Student: What is the target?

Tutor: A peptidoglycan binding-like domain-containing protein from Streptococcus pneumoniae, possibly just one domain of it. The site is mostly helical, with hydrophobic side chains bordered by charged residues and loops.

Student: The target sequence is: MVDRARMLLVQHFLHAFGILHNAPDGSWGPISINACKFYQAHNNLQQTGLPDEATFVSIVNKSFLAGSR

The starting nanobody, numbered sequentially like the target, is: EVQLVESGGGLVQPGGSLRLSCAASGRTFSLFVVGWFRQAPGKGRELVASILMKEGIAYYPDSVEGRFTISRDNAKRMVYLQMNSLRAEDTAVYYCAAVLLENVKKGKGYWGQGTQVTVSS

Here is the predicted structure of the unmutated complex.
């Protein structure tokens, strides 16, 4: 179980990517699970549906580093 | 446009502490996610802390949790990284980076020039 801070930050990124349509609220219900699995599937990650460390690192790399590499 | 300038790096003994600062200039900073990254020789850049500037909510990778603390001061446009219990493997160039949430699809973050942290006896 990841903490609320990780859940909220990942929701903010998924919302900004257009994958999560509900406003980020720090609650990890079915909509967040499905959005997370969508991201994971398209980024070659295990589809845990959870904002695990591998998923968060992938999101950060895509958000901060893609334009530089 | 946002410009970022890091400071506070230096040489410190193992077990020591160091506080890095990231000063931002330009547009309002409150809509950003800010991250501290580090790059050791021969390695890629690795996130060590991140913070949502509006809410002050911080996140850390498992590898540094408990030793590093990120904080911010929106009024001063500052982000800080407090590093405690430093180890030789923390030696790296540390970068402050920011991305506006509305622009994350573009993958275009703003980066500082980096500050060297060296942990050595």
């Amino acid at each position: 179980m990841v903490d609320r801070a990780r859940m909220l930050l990942v929701q903010h990124f998924l919302h900004a990517f257009g994958i999560l349509h509900n406003a980020p609220d720090g609650s990890w219900g079915p909509i967040s699970i499905n959005a997370c699995k969508f991201y994971q599937a398209h980024n070659n990650l295990q589809q845990t549906g959870l904002p695990d460390e591998a998923t968060f690192v992938s999101i950060v790399n895509k958000s901060f580093l893609a334009g530089s590499r | 446009e946002v410009q970022l300038v890091e400071s506070g790096g230096g040489l410190v003994q193992p077990g020591g502490s160091l506080r890095l600062s990231c000063a931002a200039s330009g547009r309002t900073f409150s809509l950003f996610v800010v991250g501290w990254f580090r790059q050791a020789p021969g390695k890629g850049r690795e996130l060590v802390a991140s913070i949502l500037m509006k809410e002050g909510i911080a996140y850390y990778p498992d590898s540094v949790e408990g030793r590093f603390t990120i904080s911010r001061d929106n009024a001063k446009r500052m982000v800080y990284l407090q590093m405690n219990s430093l180890r030789a493997e923390d030696t790296a160039v540390y970068y402050c980076a920011a991305v506006l949430l509305e622009n994350v699809k573009k993958g275009k973050g703003y980066w500082g020039q980096g500050t060297q942290v060296t942990v050595s006896s």

How are the designs judged?

Tutor: Each is compared with the parent, the best design so far. All structures and binding effects are computed; no binder here has been made or tested.

Student: What do G107F and K108S do in the binder's CDR3?

Tutor: They are expected to reduce affinity. G107 forms a backbone hydrogen bond with target G67, and K108 grazes target S63. The variant has no reliable pose, so its contacts are unknown.

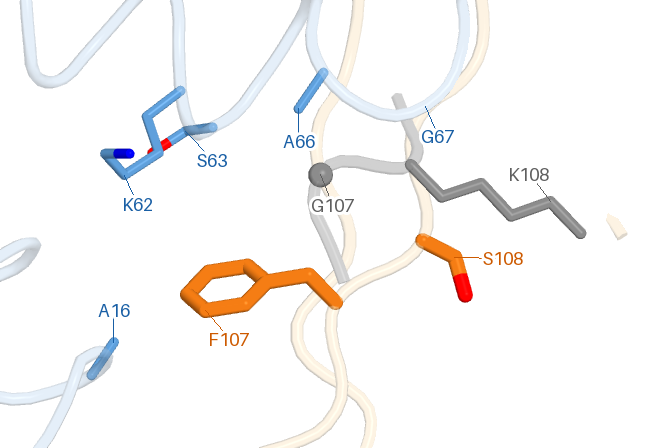
G107F and K108S overlaid on the parent's pose near target S63 and G67, with old side chains gray, new ones orange and target residues blue. Only one of the repeated predictions is pictured each time, with dashes for its possible hydrogen bonds; the text counts only contacts that most of the models share.

Student: And G107Y with I57R in CDR2?

Tutor: A predicted loss, again with uncertain placement. Arginine puts charge where I57 meets target A5 and L8, while tyrosine replaces the glycine bonded to G67. Either could be responsible.

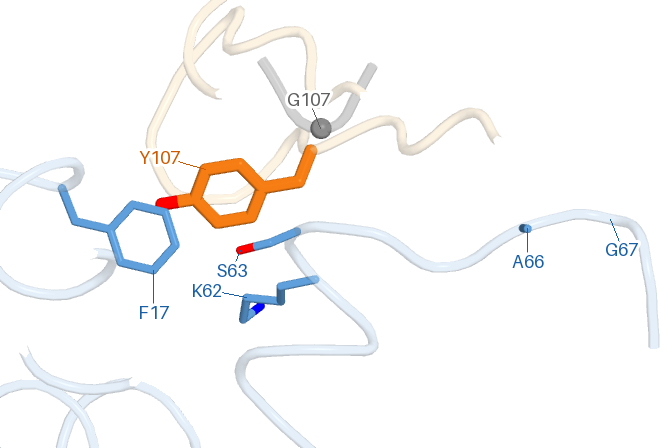
G107Y near target S63, A66 and G67.

Student: What about G107L with G35N in CDR1?

Tutor: Predicted binding is reduced, with no dependable pose. G35 lies just within reach of target F64, perhaps leaving little room for asparagine. All the losses so far replace G107, suggesting that glycine suits this backbone contact, though that substitution never appears alone.

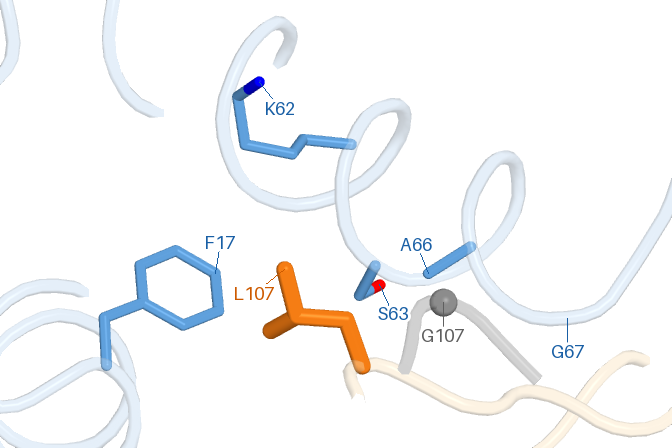
G107L near target S63, A66 and G67.

Student: How do A98D and L101M fare in CDR3?

Tutor: The pair is predicted to be harmful, and the pose is unresolved. A98 brushes target F64, and L101 rests against target H12 and F13. Burying aspartate near an aromatic ring could be costly, but methionine may contribute too.

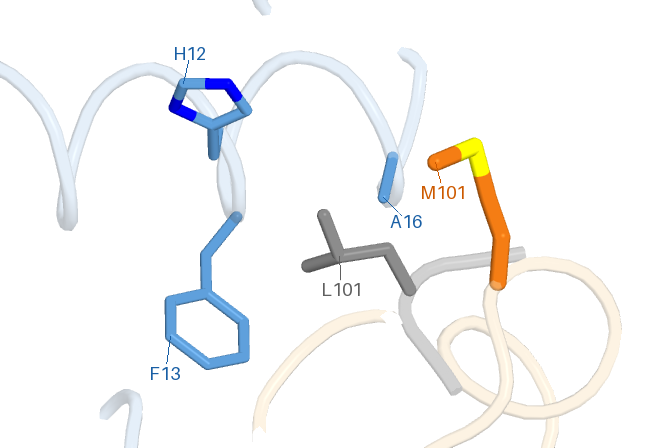
L101M beside target H12, F13 and A16.

Student: What does Y59L do in CDR2?

Tutor: Predicted binding is essentially unchanged, so the parent stays. Leucine loses tyrosine's hydrogen bond to target R6, keeps contact with R6 and F56, and adds L9. The extra hydrophobic contact may offset the lost bond.

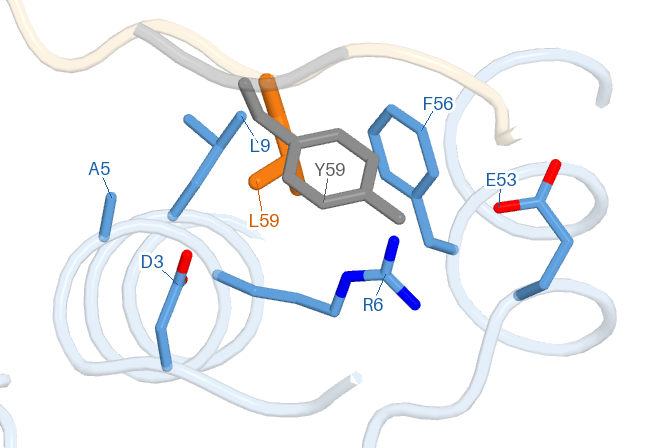
Y59L among target R6, L9 and F56.

Student: And L52F, also in CDR2?

Tutor: It is predicted to be harmless, but brings no gain and is not kept. Leucine touches target L9 and H12, whereas phenylalanine touches only H12.

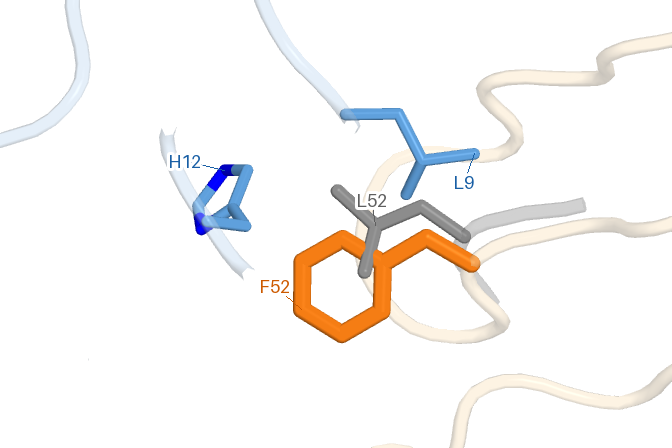
L52F beside target L9 and H12.

Student: What happens with G109Y in CDR3?

Tutor: This substitution is expected to reduce affinity. Glycine lightly touches target S63 and F64, and with tyrosine no convincing pose emerges. The ring may be too large for that space.

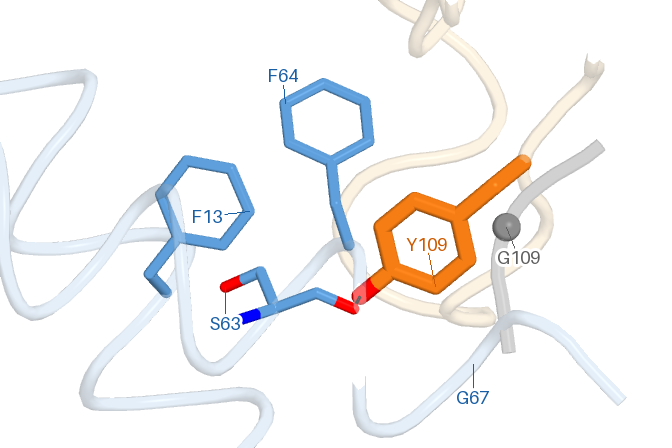
G109Y near target S63 and F64.

Student: What about G109A with A97W?

Tutor: The modelled interface deteriorates, leaving the binder's placement unclear. A97 in CDR3 already sits against target F64, so tryptophan could crowd it. Alanine's own effect at 109 cannot be separated out.

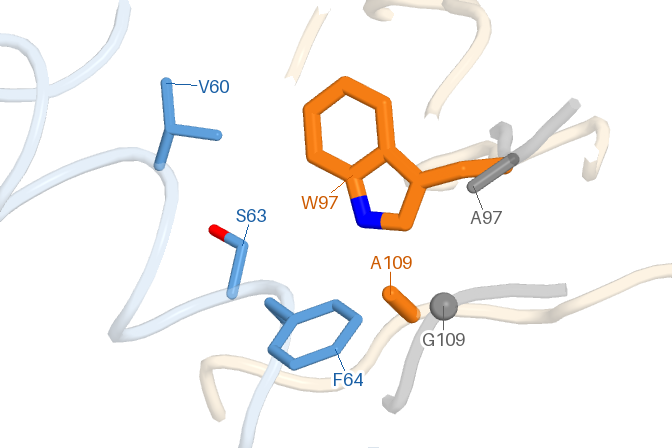
A97W and G109A near target V60, S63 and F64.

Student: And I57G with K108E?

Tutor: The predicted effect is about neutral, and neither is kept. Glycine gives up target A5 and L8, while glutamate skims S63 as lysine does. Binder F32 gains target H12 and F13, possibly compensating, and binder V104 loses S63.

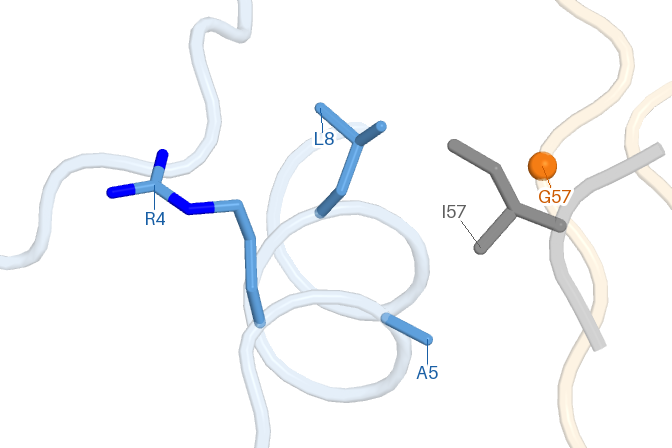
I57G near target A5 and L8.

Student: What does K106I do in CDR3?

Tutor: It is expected to enhance affinity, and this design becomes the parent. Lysine has no stable target contact, and isoleucine only grazes A66, which explains little. Elsewhere, binder F32 gains target H12 and F13, and binder E55 reaches H12. Binder V104 loses F13 and S63, and binder D62 loses its backbone bond to E53. The benefit may come from a shifted fit.

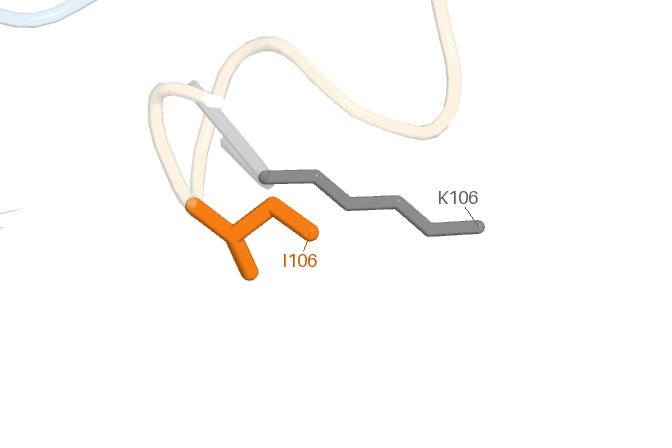
K106I, with no target residue close enough to be drawn.

Student: How do E55S in CDR2 and V99K in CDR3 compare?

Tutor: They give a large predicted loss and no trustworthy pose. E55 hydrogen-bonds to target H12, and V99 lies against target S63 and F64. Serine may fall short of the histidine, while lysine brings charge to a largely hydrophobic contact.

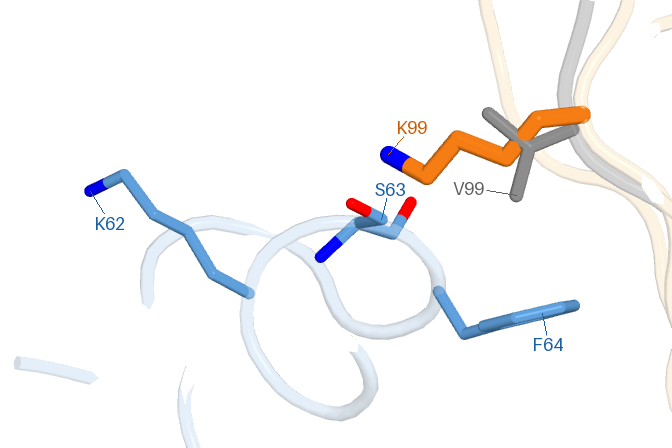
V99K overlaid on the parent's pose near target S63 and F64.

Student: And F32W in CDR1 with I57R?

Tutor: Predicted binding is sharply reduced, and the pose is uncertain. F32 nestles against target H12, F13 and A16, where tryptophan may not fit. I57 now touches target L8 and L9, unlikely partners for arginine. The blame could lie with either substitution.

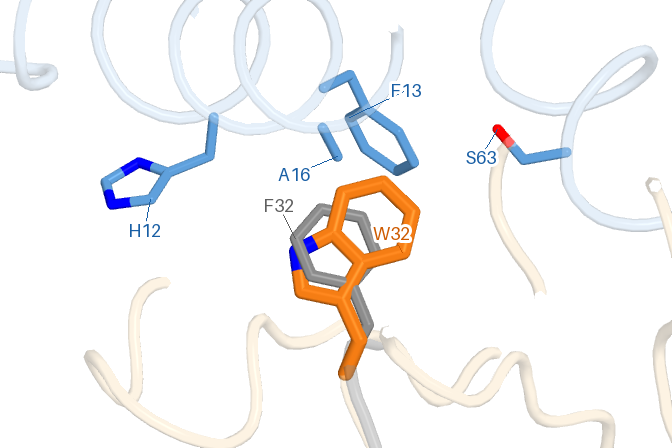
F32W overlaid on the parent's pose near target H12, F13 and A16.

Student: What about Y59D with G109S?

Tutor: The modelled interface improves, and both carry forward. Aspartate trades tyrosine's hydrogen bond to target R6 for a salt bridge, keeping F56 but losing L9 and approaching the like-charged D3. Serine, much smaller than the earlier tyrosine at 109, touches target F64 and hydrogen-bonds to its backbone. Binder Y60 also gains a backbone bond to R6, while E55 loses H12. Neither substitution can take sole credit.

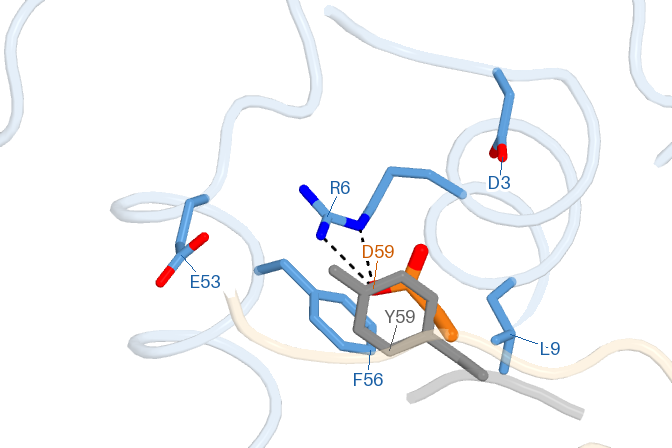
Y59D among target D3, R6 and F56.

Student: What does K108Y do?

Tutor: It brings a large predicted gain and joins the parent. Lysine makes no lasting contact here, whereas tyrosine lies against target R69, plausibly because aromatic rings pair well with arginine. Binder E55 regains its bond to H12, and L52 reaches F13, although framework residues F37 and W111 lose target V60 and L65, respectively.

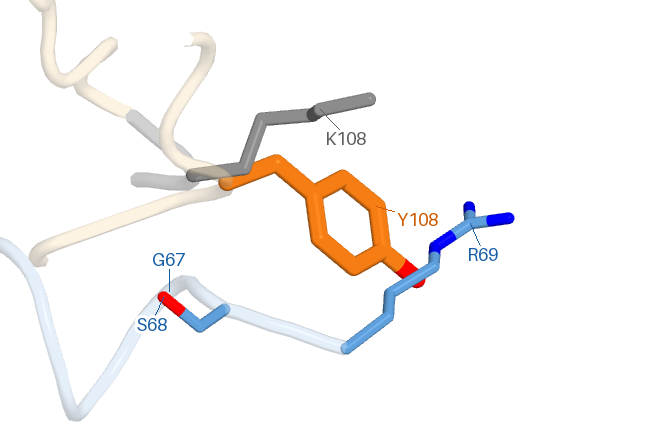
K108Y beside target G67, S68 and R69.

Student: And D59S?

Tutor: That is predicted to be harmful, so aspartate stays. Serine keeps target F56 but loses R6, and binder P61 picks up F56. The salt bridge apparently outweighs any repulsion from target D3. Tyrosine and leucine also reach R6, so contact with it seems important.

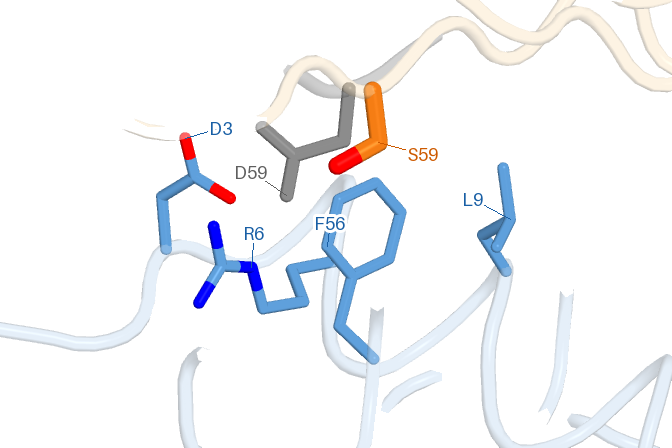
D59S near target D3, R6 and F56.

Student: How do V33A in CDR1 and K105R in CDR3 fare?

Tutor: Predicted binding is improved, and both are kept. Alanine retains target F13 but loses F64, while arginine, like lysine, only brushes target A16. Binder S50 gains target V60. A smaller residue at 33 might let the surfaces settle closer, but the contacts do not clearly explain the gain.

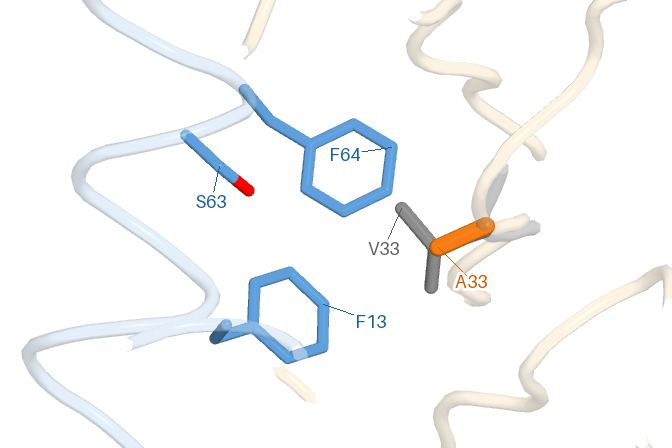
V33A near target F13 and F64.

Student: What about F32L?

Tutor: The modelled interface deteriorates, so F32 stays. Leucine holds target F13 but loses H12 and A16, and binder Y108 loses R69. The broader phenylalanine ring seems better able to span this patch.

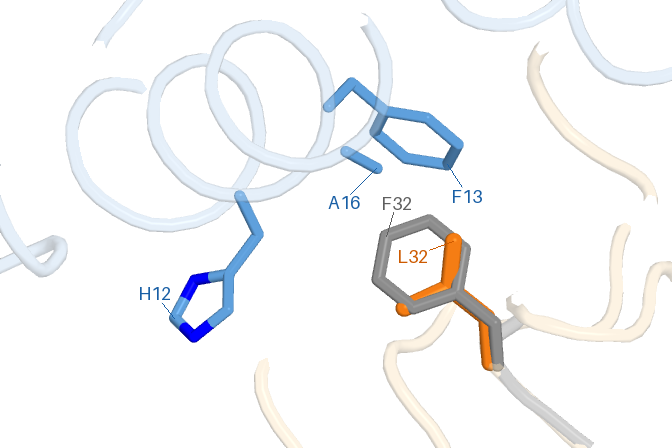
F32L beside target H12, F13 and A16.

Student: Which design is best overall?

Tutor: The one carrying V33A, Y59D, K105R, K106I, K108Y and G109S. Its predicted binding is far better than the start's, and its interface is confidently modelled.

Its sequence is: EVQLVESGGGLVQPGGSLRLSCAASGRTFSLFAVGWFRQAPGKGRELVASILMKEGIADYPDSVEGRFTISRDNAKRMVYLQMNSLRAEDTAVYYCAAVLLENVRIGYSYWGQGTQVTVSS

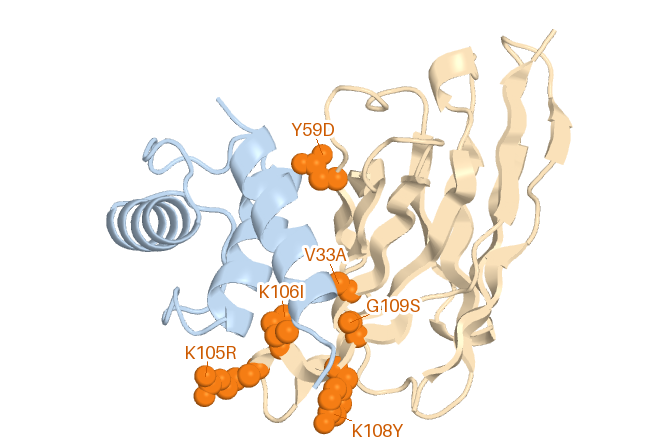
The final complex, with the target pale blue, the binder pale orange and side chains that differ from the start as orange spheres.

Student: What does this target want from a binder?

Tutor: The predictions favor close-fitting hydrophobic side chains over its helices. Binder F32 spans target H12, F13 and A16; F37, A97 and V99 surround F64; and L47 covers F56, V57 and V60. In the final model, binder I106 also meets A16, F17 and S63.

Around that core, they favor an aromatic ring at binder 108 for target R69 and an acid at 59 for R6. Binder E55 bonds to H12, and the small, polar S109 to the backbone of F64.

They disfavor tyrosine at 109 and, in the improved parents, serine at 59 or leucine at 32. Bulk at 97 or 107 and charge at 57, 98 or 99 also look risky, though that evidence comes only from paired substitutions.